Student: The binder covers a surface made mostly of strands, with a short helix and loops at its edges, on a WYL domain-containing protein from Paenibacillus. The binder is a nanobody, numbered sequentially along its chain.

Target: MKMSIGQTIEMIYLDKAGKITQRTIEVRGIRDGRIRATCLSTGQPRVFLAANILSWRPVPERQHA

Starting nanobody: QVQLVESGGGLVQPGGSLRLSCAASGFTLSNYIMGWFRQDPGKEREFVAALDPPSGKAAYADSVKGRFTISRDNAKNTLYLQMNNPKPEDTAVYYCARIDTGRGFGYRPGTYYWGQGTQVTVSS

Co-folded model of the target and the binder:
């Protein structure tokens, strides 16, 4: 399964503190093993390392007219 | 009930090798994220390695990359940590953990189920 820019995903992520966490992000960019995203819990931008994503799945995008 | 029993710890020479085992009972190991952690007295537990069995993805602390390998044997319901080229700074109590993660929107820290630990001492 391929991750795409604009996609909302749920992922299991190993953070810098060595904690395993579940989070929801919106993908804004993918380059050189780095994922630029918006953290949906905080609304803030953040860069995630692809190597530290243990698993991920797409989350349906909210529909709005 | 979740039970994790570590074994295989002991004294090892620098540059040698040691394999730790974690026997799981009360759950099927291959359905859960599993990890190895270690702790010096008076410090918080430090991440060493984790494995997501469905994806097969493993992640490692930078301090152990290229030296330690996490693996599992599903038939034995057992997790392993192969420790190659151990250094004196790898001396610690090593803990196996099952890490439960939630599903859904938002952010959730993992919930950890710990074993009792096994001591590894790298001689200095």
């Amino acid at each position: 399964m391929k991750m795409s820019i604009g996609q909302t995903i749920e992922m299991i992520y190993l953070d810098k503190a060595g904690k395993i966490t579940q989070r929801t992000i919106e993908v804004r960019g993918i380059r050189d093993g780095r994922i630029r995203a918006t953290c949906l819990s905080t609304g803030q931008p953040r860069v995630f390392l692809a190597a530290n994503i243990l698993s991920w799945r797409p989350v349906p995008e909210r529909q709005h007219a | 009930q979740v039970q994790l029993v570590e074994s295989g710890g002991g004294l090892v020479q620098p540059g040698g090798s040691l394999r730790l085992s974690c026997a799981a009972s009360g759950f099927t190991l291959s359905n859960y994220i599993m990890g190895w952690f270690r702790q010096d007295p008076g410090k918080e537990r430090e991440f060493v390695a984790a494995l997501d069995p469905p994806s097969g993805k493993a992640a490692y602390a930078d301090s152990v990359k290229g030296r330690f390998t996490i693996s599992r044997d599903n038939a034995k319901n057992t997790l392993y940590l192969q420790m190659n080229n151990p250094k004196p700074e790898d001396t610690a109590v090593y803990y196996c953990a099952r890490i439960d993660t939630g599903r859904g929107f938002g952010y959730r820290p993992g919930t950890y189920y710990w074993g009792q630990g096994t001591q590894v001492t790298v001689s200095s």

Tutor: All the structures and outcomes here are predictions, with no measured affinities behind them. Each trial is compared with the parent sequence, the best design so far.

Student: Judge the variant with glycine 102 to glutamine, glycine 104 to lysine and glycine 110 to phenylalanine, all in CDR3: does predicted binding drop?

Tutor: Yes, it drops. Phe110 lies against the target's Ile12 and Ile20 through Gln22, but loses glycine's backbone hydrogen bond to Ile20. Lys104 gives up backbone bonds to the target's Gln22 and Thr24, while Gln102 only grazes Gln22. The added packing apparently cannot repay the lost bonds, though no substitution is isolated.

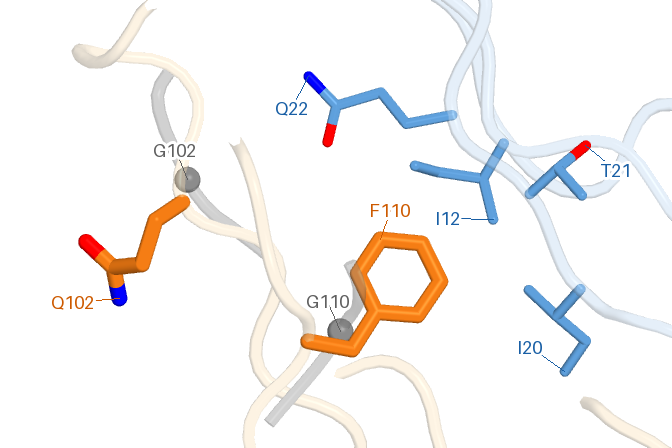
Glycine 110 to phenylalanine and glycine 102 to glutamine near target Ile12, Ile20, Thr21 and Gln22, with the old binder overlaid on the new pose (old side chains gray, new orange, target blue). In every panel, a dashed line is a polar contact in that particular model; a bond that most other predictions lack is treated as absent in the text.

Student: With alanine 59 to tryptophan in CDR2 and isoleucine 99 to threonine in CDR3, is less affinity expected?

Tutor: Yes, far less, and no reliable complex emerges. Ala59 skims the target's Leu14 and Leu54, and Ile99 rests against its Ile20. Tryptophan may be too bulky, or threonine too small and polar.

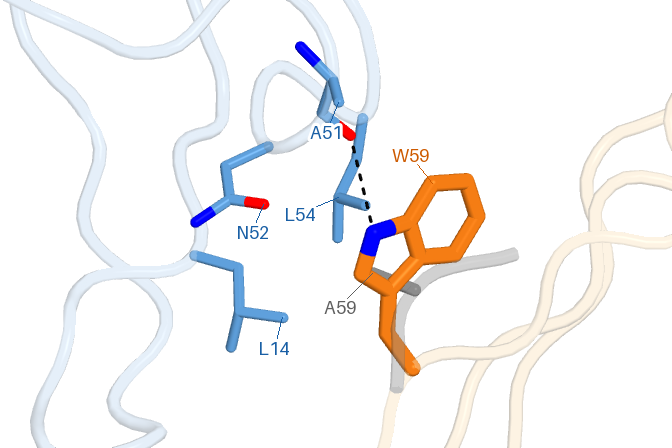
Alanine 59 to tryptophan, with target Leu14, Ala51, Asn52 and Leu54.

Student: Does glycine 104 to asparagine alone sacrifice predicted binding strength?

Tutor: Yes, it does. The backbone still bonds to the target's Gln22 but lets go of Thr24. Glycine may permit a bend that other residues resist.

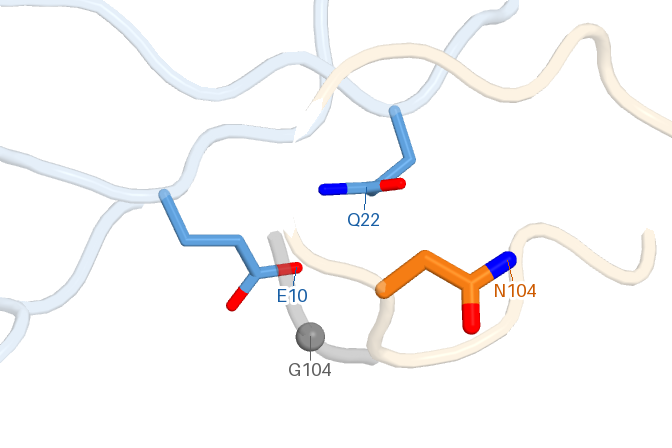
Glycine 104 to asparagine, with target Glu10 and Gln22.

Student: Judge lysine 57 to arginine in CDR2: does modelled binding drop?

Tutor: No, it climbs, and this becomes the parent sequence. Both side chains hydrogen-bond to the backbone of the target's Ala50 and Ile53 and touch Leu54. Arginine's broad guanidinium group may hold those carbonyls better, but that is inference: a few contacts actually disappear, including the one with the target's Ala51.

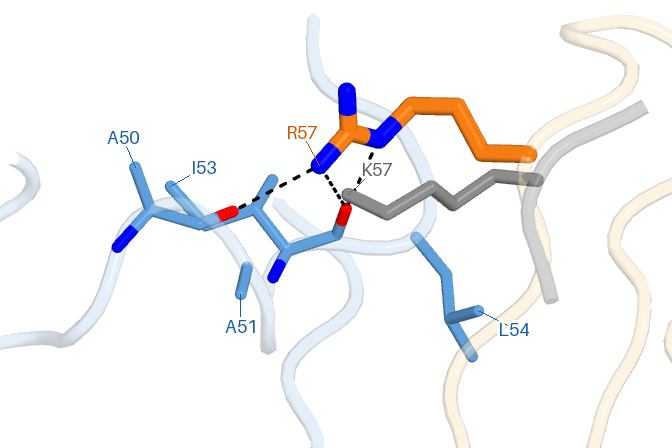
Lysine 57 to arginine, with target Ala50, Ala51, Ile53 and Leu54.

Student: Does the variant with isoleucine 33 to threonine in CDR1 and tyrosine 112 to phenylalanine in CDR3 retain less predicted affinity?

Tutor: Yes, much less, with no trustworthy placement. Ile33 gives the target's Ile12 a hydrophobic partner, and Tyr112 bonds to the backbone of its Ile20. Threonine offers less nonpolar surface and phenylalanine lacks the hydroxyl, so either could be responsible.

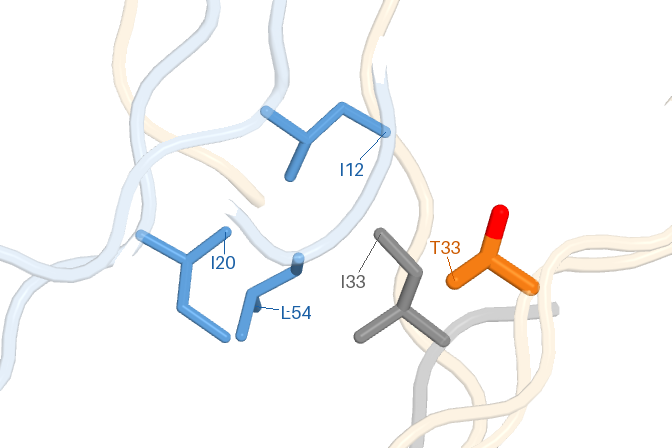
Isoleucine 33 to threonine, with target Ile12, Ile20 and Leu54.

Student: Does aspartate 52 to asparagine in CDR2 sacrifice computed binding strength?

Tutor: No, strength is about preserved, and the parent sequence stays. Asn52 still touches the target's Leu54 and adds a hydrogen bond to its backbone, without clear benefit. The negative charge seems dispensable here.

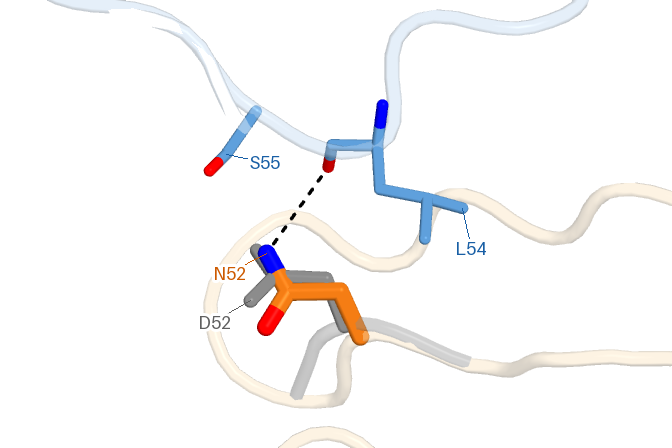
Aspartate 52 to asparagine, with target Leu54 and Ser55.

Student: Judge threonine 101 to phenylalanine, glycine 102 to proline and arginine 108 to tyrosine, together in CDR3: does predicted binding drop?

Tutor: Yes, it drops. Phe101 spreads beyond the target's Ile12 onto Ile20, Thr21 and Gln22, while the binder's Ile99, Gly110 and Tyr112 lose their hold on Ile20. The ring may crowd them out. Pro102 stays marginal, and Tyr108 keeps the backbone pairing with the target's Gln22.

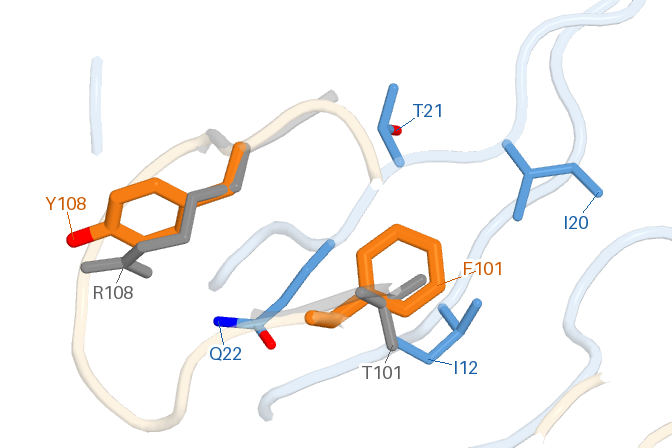
Threonine 101 to phenylalanine and arginine 108 to tyrosine, with target Ile12, Ile20, Thr21 and Gln22.

Student: Does arginine 108 to tyrosine by itself retain less predicted affinity than the parent sequence?

Tutor: Yes, it retains less. The backbone pairing with the target's Gln22 survives, but arginine's side-chain hydrogen bond to it gives way to simple packing, perhaps a poor exchange in this loop.

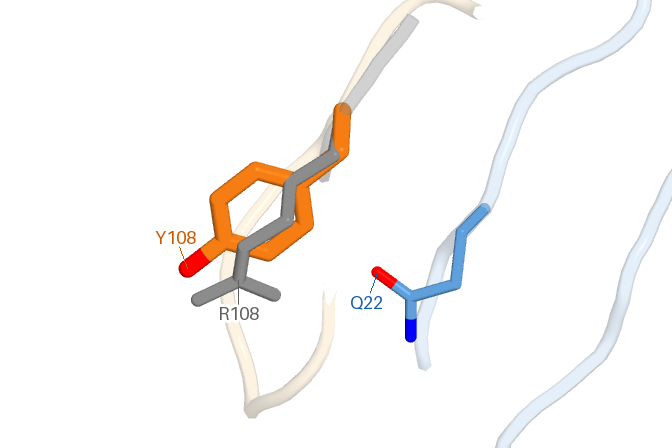
Arginine 108 to tyrosine, with target Gln22.

Student: Do threonine 101 to valine, arginine 103 to lysine and phenylalanine 105 to isoleucine, all in CDR3, sacrifice modelled strength?

Tutor: Yes, they do. Val101 still meets the target's Ile12, but Lys103 only brushes the target's Arg57, which Arg103 lies against despite their like charges. Ile105 loses the aromatic ring's firm contact with the target's Thr24 and Leu40. Thinner packing is a plausible cause.

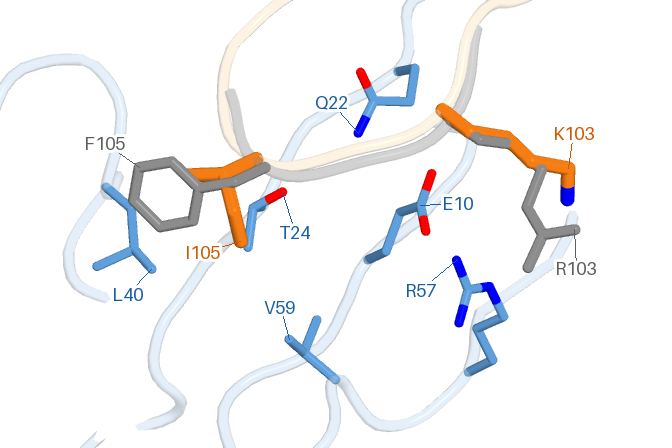
Phenylalanine 105 to isoleucine and arginine 103 to lysine, with target Glu10, Gln22, Thr24, Leu40, Arg57 and Val59.

Student: Judge serine 55 to leucine in CDR2, with phenylalanine 105 to asparagine and glycine 110 to histidine: does predicted binding drop?

Tutor: Yes, steeply, and the binder finds no dependable position. Leucine cannot make serine's hydrogen bond to the target's Leu54 backbone, asparagine removes the ring from its Thr24 and Leu40, and histidine adds bulk beside its Ile20. Their effects cannot be separated.

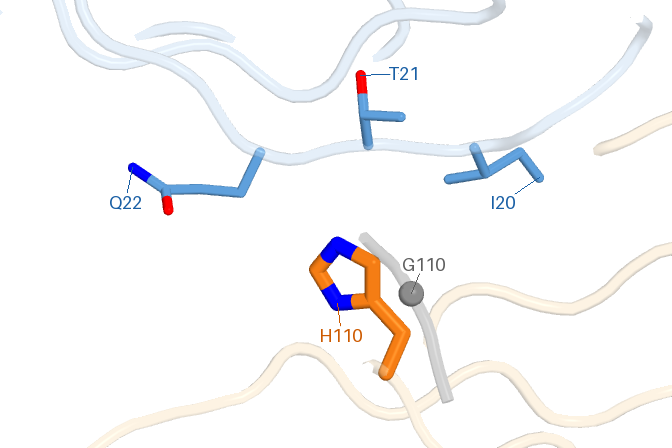
Glycine 110 to histidine, overlaid on the earlier design's pose, with target Ile20, Thr21 and Gln22.

Student: Does glycine 110 to proline alone leave less computed affinity?

Tutor: Yes, far less. Proline touches the target's Ile20 but has no amide hydrogen to donate, and the backbone bond is gone. The pairings of binder Gly106 with target Thr24 and binder Arg108 with target Gln22 vanish too. As with phenylalanine, a side chain here seems to disturb how the loop lines up along the strand.

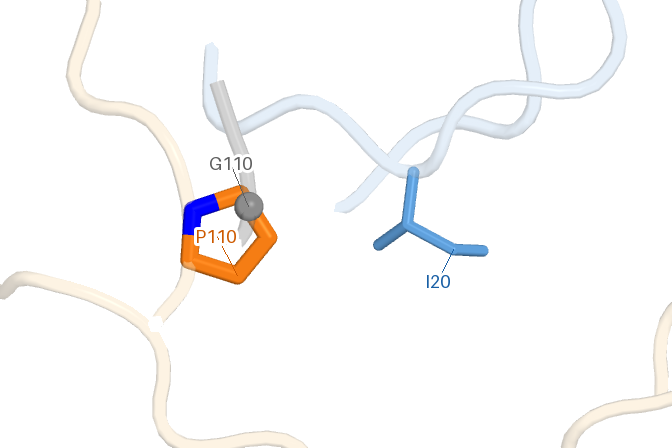
Glycine 110 to proline, with target Ile20.

Student: Do glycine 102 to proline, arginine 103 to glycine and arginine 108 to tyrosine together sacrifice predicted strength?

Tutor: No, strength improves, and all three enter the parent sequence. Gly103 bonds through its backbone to the target's Gln22, and the binder's Thr101, Pro102 and Tyr108 settle against that residue. Removing Arg103 also takes a positive charge away from the target's Arg57. Since Tyr108 alone does worse, the gain presumably comes from the other substitutions or the combination.

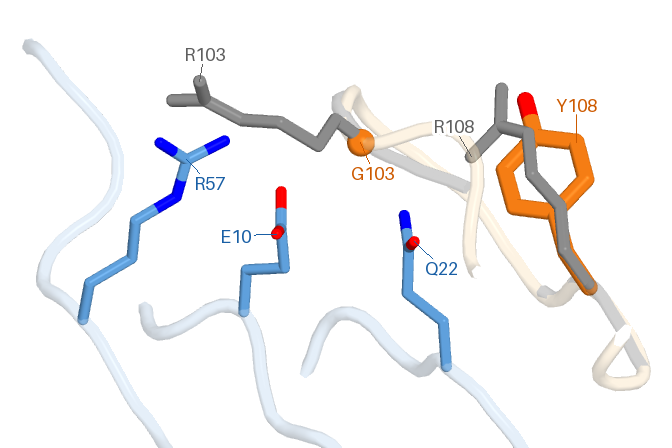
Arginine 103 to glycine and arginine 108 to tyrosine, with target Glu10, Gln22 and Arg57.

Student: Judge isoleucine 33 to leucine with proline 53 to glycine in CDR2: does expected binding drop?

Tutor: No, it climbs, and both are carried forward. Leu33 keeps the target's Ile12 and also reaches its Leu54 and Ser55. The framework's Phe37 and Phe47 gain the target's Ile20 and Leu54, respectively. Binder Asp52 now bonds to target Ser55, while binder Ser55 releases target Leu54. Position 53 makes no lasting contact either way, though glycine might help the loop adjust.

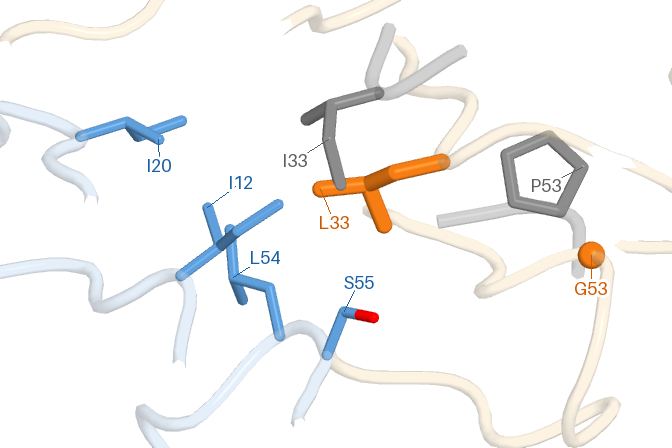
Isoleucine 33 to leucine and proline 53 to glycine, with target Ile12, Ile20, Leu54 and Ser55.

Student: Does proline 109 to asparagine in CDR3 retain less modelled affinity?

Tutor: Yes, far less. Pro109 hardly meets the target's Ile20 and Thr21, yet with asparagine the binder shifts, and its Thr101 and Gly104 lose their hydrogen bonds to the target's Gln22. Proline's rigidity probably holds the loop in shape.

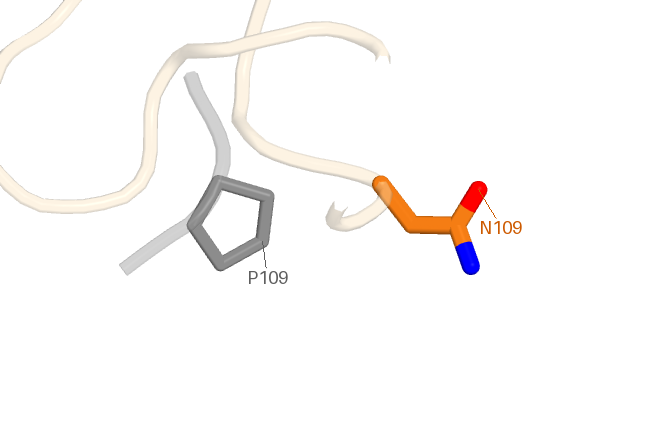
Proline 109 to asparagine, with the old binder overlaid on the new pose and no target residue near enough to draw.

Student: Does glycine 104 to proline sacrifice predicted strength?

Tutor: Yes, a great deal. Gly104's backbone bonds to the target's Glu10 and Gln22 give way to a faint touch on its Arg57. The binder's Ile99 and Thr101 also lose the target's Ile20 and Gln22. Together with asparagine and lysine, this suggests the turn needs glycine's freedom.

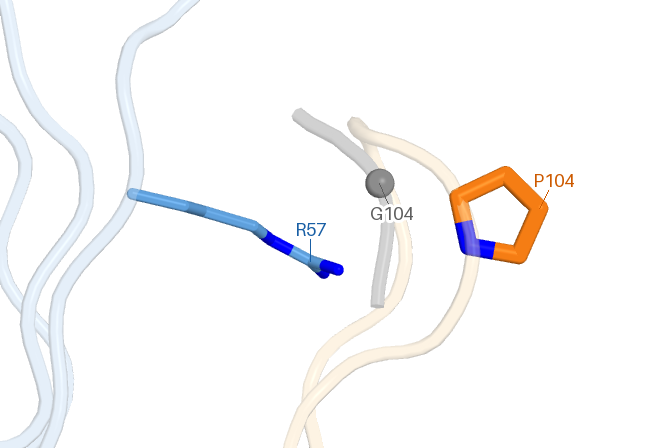
Glycine 104 to proline, with target Arg57.

Student: Judge isoleucine 99 to tyrosine with tyrosine 108 to phenylalanine: does computed binding drop?

Tutor: Yes, sharply, leaving no credible complex. Tyrosine may not fit where Ile99 meets the target's Ile20, and Phe108 removes a hydroxyl from the ring beside its Gln22. Neither is tested alone.

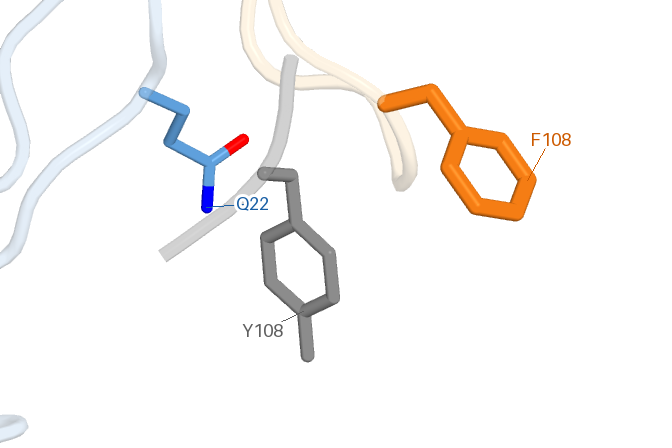
Tyrosine 108 to phenylalanine, overlaid on the earlier design's pose, with target Gln22.

Student: Which design comes out best overall?

Tutor: The one carrying Leu33, Gly53, Arg57, Pro102, Gly103 and Tyr108. Its predicted binding is far better than the starting nanobody's, with a confidently modelled interface.

Final nanobody: QVQLVESGGGLVQPGGSLRLSCAASGFTLSNYLMGWFRQDPGKEREFVAALDGPSGRAAYADSVKGRFTISRDNAKNTLYLQMNNPKPEDTAVYYCARIDTPGGFGYYPGTYYWGQGTQVTVSS

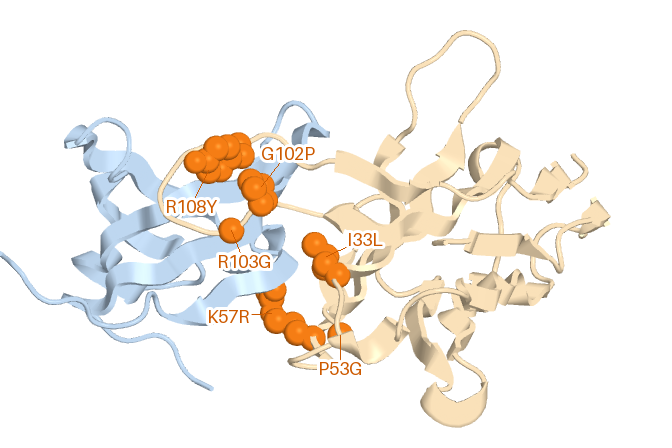
The whole final complex, with the target pale blue, the binder pale orange and side chains that differ from the start as orange spheres.

Student: What does this target want from a binder?

Tutor: The predictions favor a CDR3 that hydrogen-bonds along the target's strand from Ile20 to Thr24, especially at Gln22. That goes with binder glycines at 104 and 110, a rigid Pro109, and Pro102, Gly103 and Tyr108 taken together.

They also favor hydrophobic cover: binder Leu33 over target Ile12 and Leu54, Ile99 over Ile20, and Phe105 over Thr24 and Leu40, although these positions are only varied in combinations. At binder position 57, arginine is preferred to lysine for reaching the backbone of the target's Ala50 and Ile53.

They argue against adding side chains at 104 or 110, loosening 109, and gaining bulky contacts at the cost of the loop's backbone hydrogen bonds.